Integration host factor subunit alpha, here from Bacillota, belongs to a family of small bacterial proteins that bend DNA. The site considered here runs along its strands and adjoining loops and helices, where lysines and arginines lie among a few hydrophobic side chains.

Target sequence: MASTNEVVYKKDLVVELAEKENLTKVEAERRIDVVFDMVTEKLEAGKDVKLANFFNFFNRKRGEKKAKNPQTGEDMIIHATKTVVAKMTKPLKDRIQGKK

The starting design is a helical minibinder of 76 residues: SEEAMKIIEEMIDYVFENADKISADQVNDLLDQGEDIYYDIMNEADDGEMSDEEIEKKFRKKLEAFAKLVIKIFNQ

Structure prediction before any mutation:
């Protein structure tokens, strides 16, 4: 089923931050970018990032492994991968459910 | 919890160690499902509100279903 939810983009958050903190949009964007860049740098370095009341981000790595196609017998490579898994903290889950 | 984490880790390790016996798509699908369970358990344990026994009970059905899926895939 396709989503019909309203979408909030980074630019919308920049405008809201500028209003809430009495900043120019340029300065608000810079502050938002610094925070996300710091998070990205930690994840890129292979670290987990745990943000209280928000999300926990875990680094996941899989090693490369040789496999076979059981139908053809041909060798295949399952390539090594790195990705990030994001899970909501319990306080965030509770807020979404209306439990506060 | 230590026990729930041990169970899921063993199943993930089994799939990875026996990857040459099934298709690459099946390996990737099983690893994706297993790791999703693994990180759900880790996230609950990190939260600290549930005991190891409570976490084990919460994930019991998911672990049993995943074990059955692994057995099914490797026996076909």
């Amino acid at each position: 089923m396709a989503s019909t939810n309203e979408v909030v983009y980074k630019k919308d958050l920049v405008v809201e931050l500028a209003e809430k903190e009495n900043l120019t949009k340029v300065e608000a964007e810079r502050r938002i970018d610094v925070v996300f860049d710091m998070v990205t740098e930690k994840l890129e370095a292979g670290k987990d990032v745990k943000l209280a009341n928000f999300f926990n981000f875990f680094n996941r790595k899989r090693g490369e492994k040789k496999a076979k196609n059981p139908q053809t017998g041909e060798d295949m490579i399952i390539h090594a991968t790195k990705t990030v898994v994001a899970k909501m903290t319990k306080p965030l889950k509770d807020r979404i459910q209306g439990k506060k | 919890s230590e026990e729930a984490m041990k169970i899921i880790e063993e199943m993930i390790d089994y799939v990875f160690e026996n990857a040459d016996k099934i298709s690459a798509d099946q390996v990737n699908d099983l690893l994706d499902q297993g790791e999703d369970i693994y990180y759900d358990i880790m996230n609950e344990a990190d939260d600290g509100e549930m005991s190891d026994e409570e976490i084990e009970k919460k994930f019991r059905k998911k672990l049993e279903a995943f074990a059955k899926l692994v057995i099914k895939i490797f026996n076909q």

All structures and binding outcomes described here come from computational prediction rather than measurement.

At the start, the binder's second helix supplies most of the interface. Its acidic residues pair with the target's Lys50, Arg60, Arg62, Lys87 and Lys93, while its Tyr39 and Met42 rest against target Phe58. Each variant is built from the best design so far, the incumbent, and compared with it. Substitutions are always in the binder, and target residues are identified as such.

The first variant changes Phe16 to Met and Asp40 to Tyr, and it scores below the starting design. In the first helix, Phe16 lay against target Gly63 and Lys65; in the second, Asp40 formed a salt bridge with target Lys87. The variant cannot be placed reliably, so the loss of the ring, the charge or both may be responsible. The starting design stays.

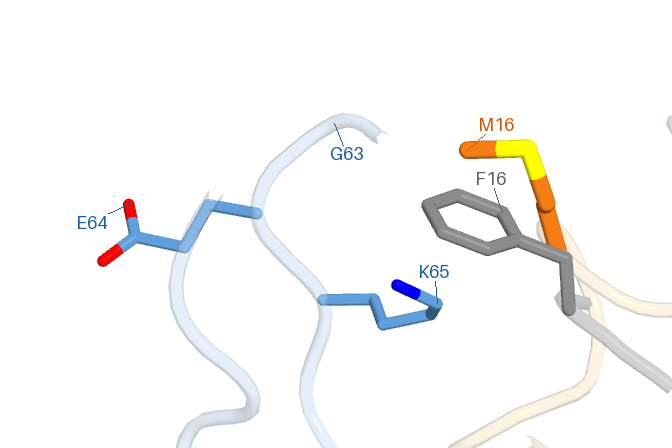
Phe16 to Met near target Gly63, Glu64 and Lys65, with the old side chain gray, the new one orange and target residues blue. Only one of the repeated predictions is pictured each time, with dashes for its possible hydrogen bonds; the text counts only contacts that most of the models share.

Ala19 to Thr, Ala24 to Leu and Glu35 to Asp together leave the ranking about the same. Thr19 and Leu24 reach target Ile78, but Val27 loses contact with it, so the packing may simply be redistributed. The shorter Asp35 keeps the salt bridges to target Arg60 and Arg62. None is retained.

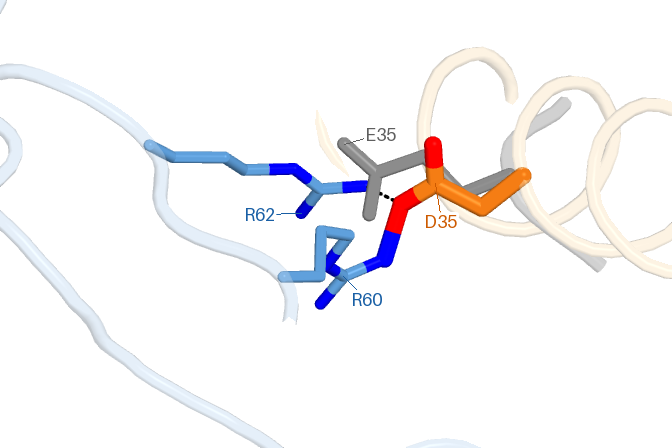
Glu35 to Asp beside target Arg60 and Arg62.

With Asn43 to Glu and Asp47 to Ile, both in the second helix, predicted affinity is far lower. Asn43 hydrogen-bonded to target Asn56 and the backbone of target Met88, and Asp47 lay against target Lys90. No dependable complex emerges. Placing a charge near target Phe58 could be costly, as could removing one near the lysine, and both are dropped.

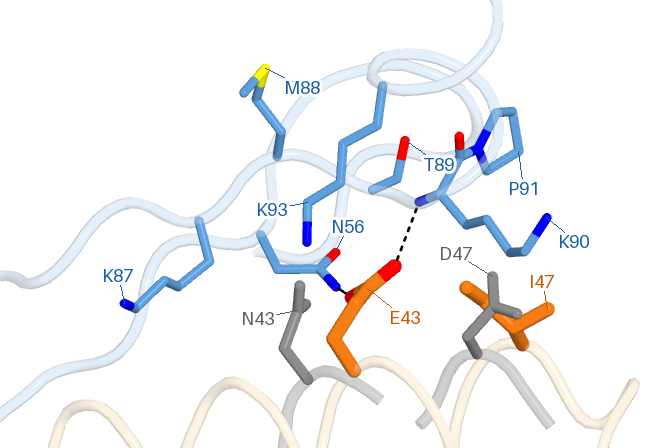
Asn43 to Glu and Asp47 to Ile near target Asn56 and Lys87 through Pro91.

The next variant combines Glu35 to Arg, Asp36 to Asn and Asp46 to Ala, and ranks far lower. These acids paired with the target's Arg60 and Arg62, Lys87, and Lys50, respectively. The new binding position is uncertain, but stripping negative charge and pointing an arginine at other arginines plausibly spoils the electrostatic match. The incumbent stands.

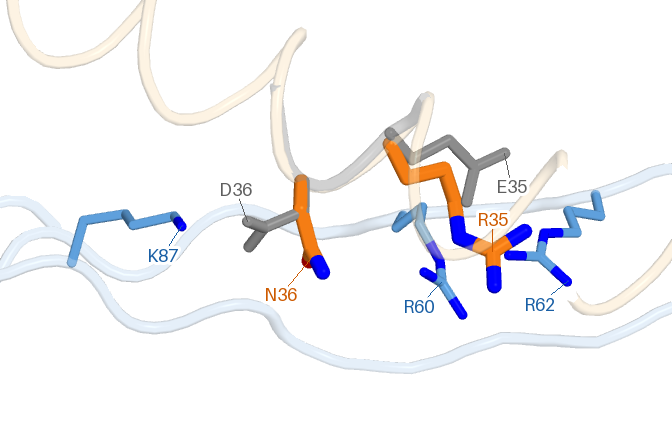
Glu35 to Arg and Asp36 to Asn, overlaid on the earlier design's pose, with target Arg60, Arg62 and Lys87.

For Asp20 to Glu with Leu31 to Met, the predicted effect is positive. Residue 20, in the first helix, trades packing on target Ala67 for a backbone hydrogen bond with target Lys66, while Met31 only grazes target Arg62, which Leu31 lay against. The backbones of Ile22 and Ala24 also bond to that of target Lys68. This main-chain pairing may explain the gain, though neither substitution can claim it alone. The variant becomes the incumbent.

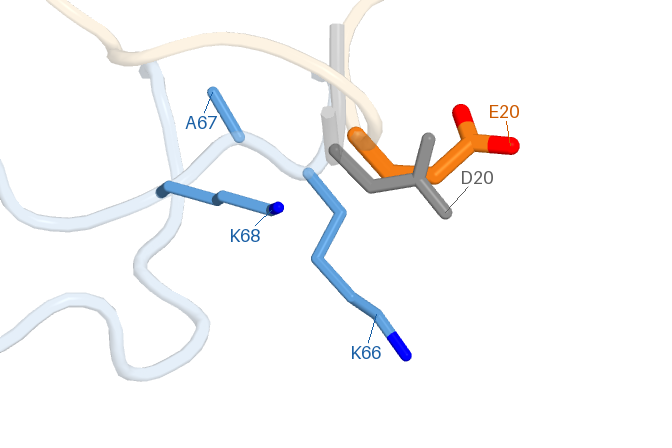
Asp20 to Glu alongside target Lys66, Ala67 and Lys68.

Asp47 to Glu, on its own, scores level with the incumbent. The longer acid still touches target Lys90 and adds target Thr89, but gives up a hydrogen bond to the lysine's backbone. The exchange appears even, and Asp47 stays.

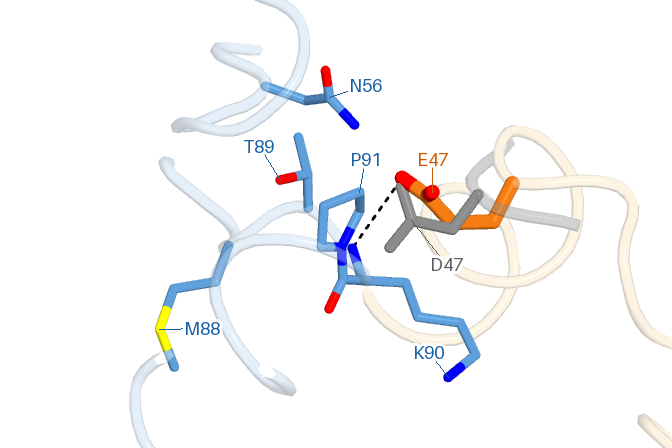
Asp47 to Glu near target Thr89, Lys90 and Pro91.

Changing Glu20 to Thr, Asn28 to Gln and Asp47 to Lys is expected to hurt binding greatly. Asn28 had little contact, but the other positions lay at target Lys66 and Lys90. Branched threonine might disturb the backbone pairing, and Lys47 might be repelled by the target's lysine. With no trustworthy model of the complex, these remain guesses, and the variant is discarded.

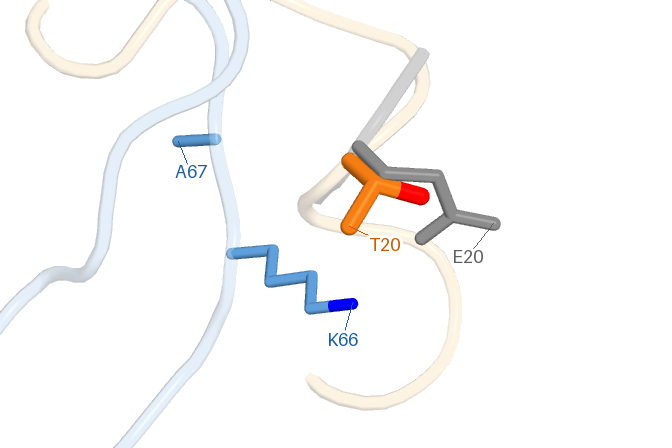
Glu20 to Thr beside target Lys66 and Ala67.

A variant carrying Phe16 to Trp, Glu17 to Asp and Ser23 to Thr ranks higher. Trp16 keeps the contacts with target Gly63 and Lys65 and adds a hydrogen bond involving the backbone. Asp17 remains peripheral, and Thr23, in the loop between the helices, sits on target Pro70 as serine did. A broad ring may suit the exposed main chain around a glycine, although its effect is not isolated. All three are carried forward.

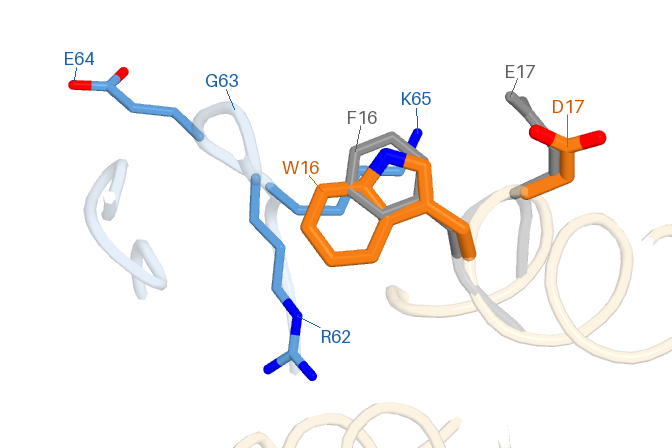
Phe16 to Trp and Glu17 to Asp along target Arg62 through Lys65.

Val27 to Ile with Asp32 to Gln, both in the second helix, scores below the incumbent. Ile27 meets target Ile78 just as valine did, but neutral Gln32 loses the salt bridges to target Arg60 and Arg62. The backbone bond from Glu20 to target Lys66 also disappears. The missing charge is the likelier cause, and neither substitution is kept.

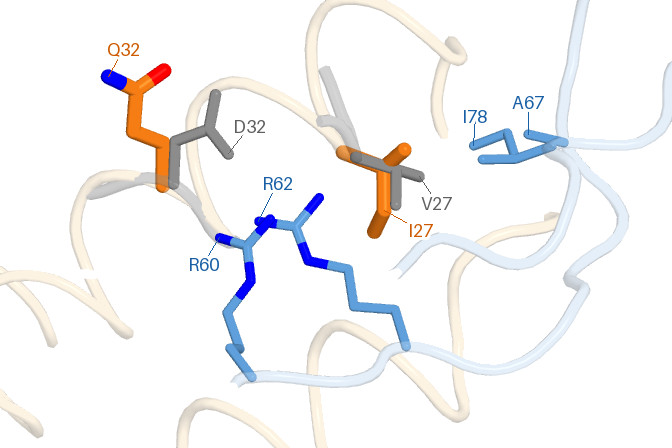
Asp32 to Gln and Val27 to Ile with target Arg60, Arg62, Ala67 and Ile78.

Predicted affinity is higher with Asn28 to Leu and Met50 to Leu. Where Asn28 hardly reached target Ile78, Leu28 packs against it, a natural pairing of aliphatic side chains. The binder's residue 50, in a loop, makes no lasting contact in either form. The new packing probably outweighs the loss of contacts from Met31 to target Arg62 and Glu44 to target Lys93. This variant takes over as incumbent.

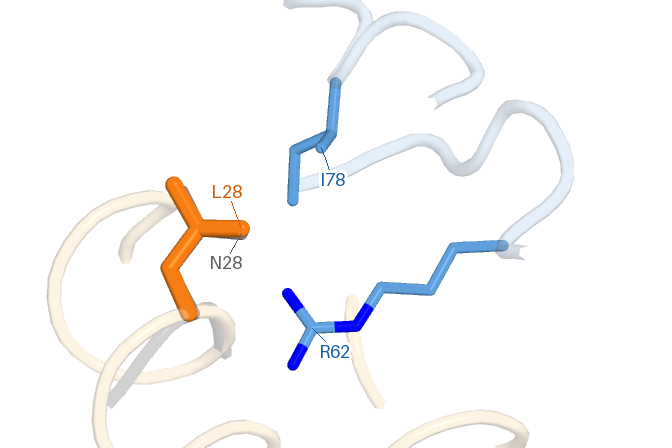
Asn28 to Leu near target Arg62 and Ile78.

The single substitution Asn43 to Val is expected to help. Valine gives up asparagine's hydrogen bonds and packs against target Phe58 and Thr89. Buried polar groups must repay the cost of shedding water, so a compact nonpolar group may serve better here even without those bonds. Val43 is adopted.

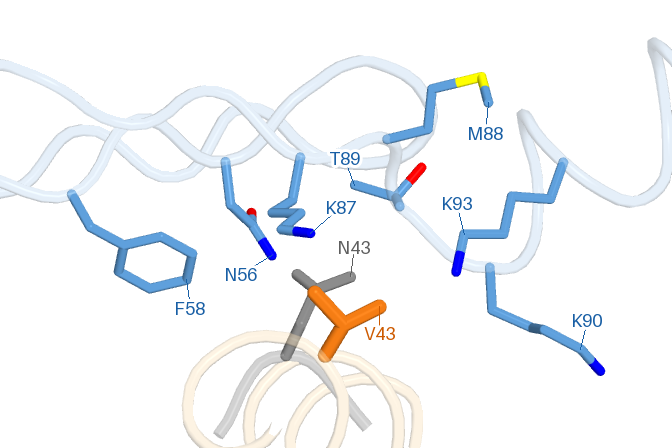
Asn43 to Val among target Asn56, Phe58, Lys87 and Thr89.

Glu35 to Gly with Val43 to Ala scores far below the incumbent. Gly35 cannot form salt bridges with target Arg60 and Arg62, and Ala43 falls short of target Phe58 and Thr89. Glycine also tends to destabilize helices. Contacts gained elsewhere apparently do not compensate, and both are rejected.

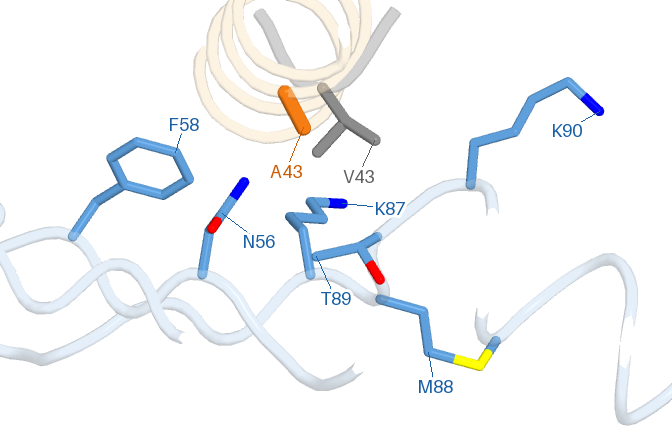
Val43 to Ala near target Asn56, Phe58, Lys87 and Thr89.

When Asp17 to Trp, Ile22 to Asp and Ala24 to Gln are combined, the predicted effect is strongly negative. Asp17 was marginal, but Ile22 and Ala24 paired with the backbone of target Lys68, and Ala24 nestled against target Met76 and Ile78. The variant's placement is unresolved; polar side chains may unsettle this turn and its hydrophobic contacts. The incumbent is unchanged.

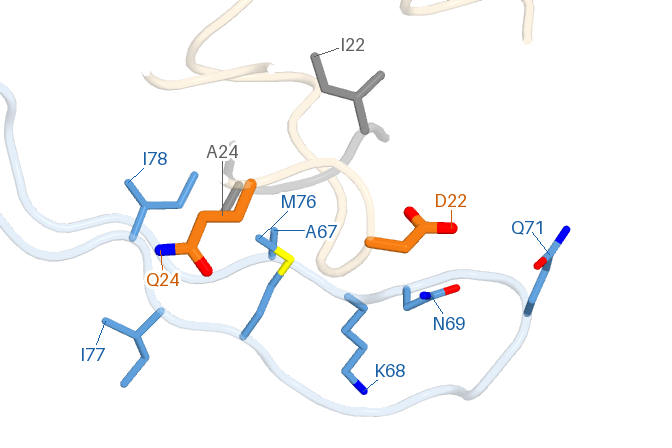
Ala24 to Gln and Ile22 to Asp near target Lys68, Met76 and Ile78.

The combination of Glu9 to Gln, Tyr38 to Met and Glu44 to Asp ranks higher. Helical positions 9 and 38 have no persistent contact with the target, and residue 44 only brushes target Lys90 before and after. The contacts do not explain the result, but all three pass into the incumbent.

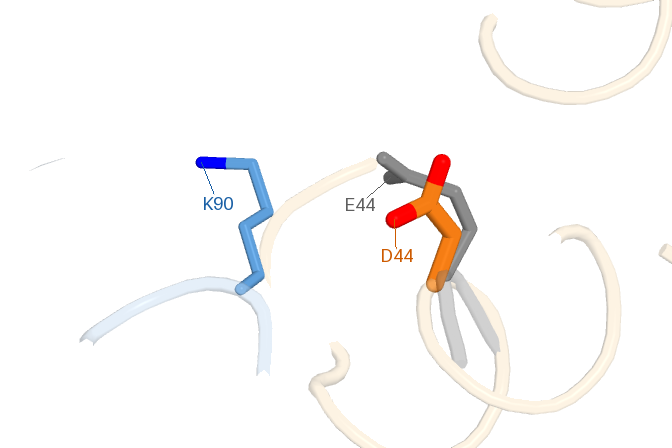
Glu44 to Asp near target Lys90.

Gln9 to Lys, Glu20 to Asp and Asp25 to Ser make no appreciable difference to predicted affinity. Residue 9 stays off the interface, and Ser25 loses only a faint contact with target Pro70. Asp20 preserves the backbone bond and packing with target Lys66, suggesting that either acid can serve. The variant is set aside.

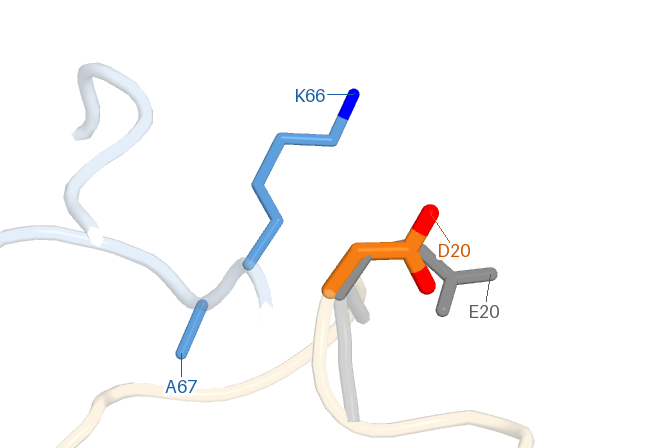
Glu20 to Asp beside target Lys66 and Ala67.

Leu28 to Tyr with Asp47 to Glu ranks lower. Tyr28 still contacts target Ile78, and Glu47 stays on target Lys90, adding a hydrogen bond to its backbone. Since Glu47 alone was neutral in an earlier design, suspicion falls on the bulkier, more polar tyrosine, though the contacts show no clear defect. Neither is retained.

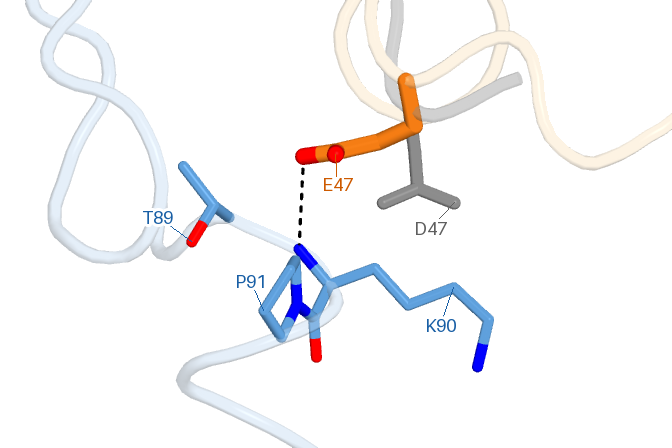
Asp47 to Glu near target Thr89, Lys90 and Pro91.

The best design overall is therefore the incumbent that acquired Gln9, Met38 and Asp44. It scores far above the starting design, and its interface is predicted with confidence.

Final sequence: SEEAMKIIQEMIDYVWDNAEKITADQVLDLMDQGEDIMYDIMVDADDGELSDEEIEKKFRKKLEAFAKLVIKIFNQ

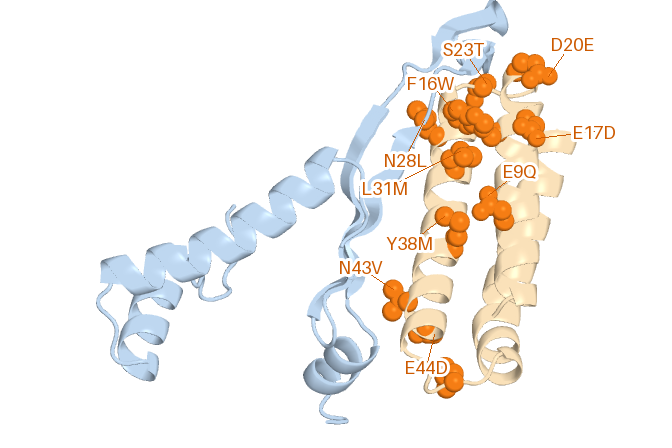
The final complex, with the target pale blue, the binder pale orange and side chains that differ from the start as orange spheres.

For this target, the predictions favor an acidic helical face with well-fitted hydrophobic contacts. Binder positions 32 and 35 present acids to target Arg60 and Arg62, positions 36 and 40 to target Lys87, position 46 to target Lys50, and positions 47 and 49 to target Lys90. Around target Phe58, the favored arrangement is Tyr39, Met42 and a compact nonpolar Val43, the only gain traced to a single substitution. Target Ile78 is best met by aliphatic residues at binder positions 24, 27 and 28. A large aromatic at position 16 covers target Gly63 and Lys65, while the backbone at positions 20, 22 and 24 pairs with target Lys66 and Lys68.

The changes to avoid, all inferred from combined substitutions, are neutralizing or reversing the acids that form salt bridges, charging or shrinking position 43, placing tyrosine at 28, and putting polar side chains at 22 and 24.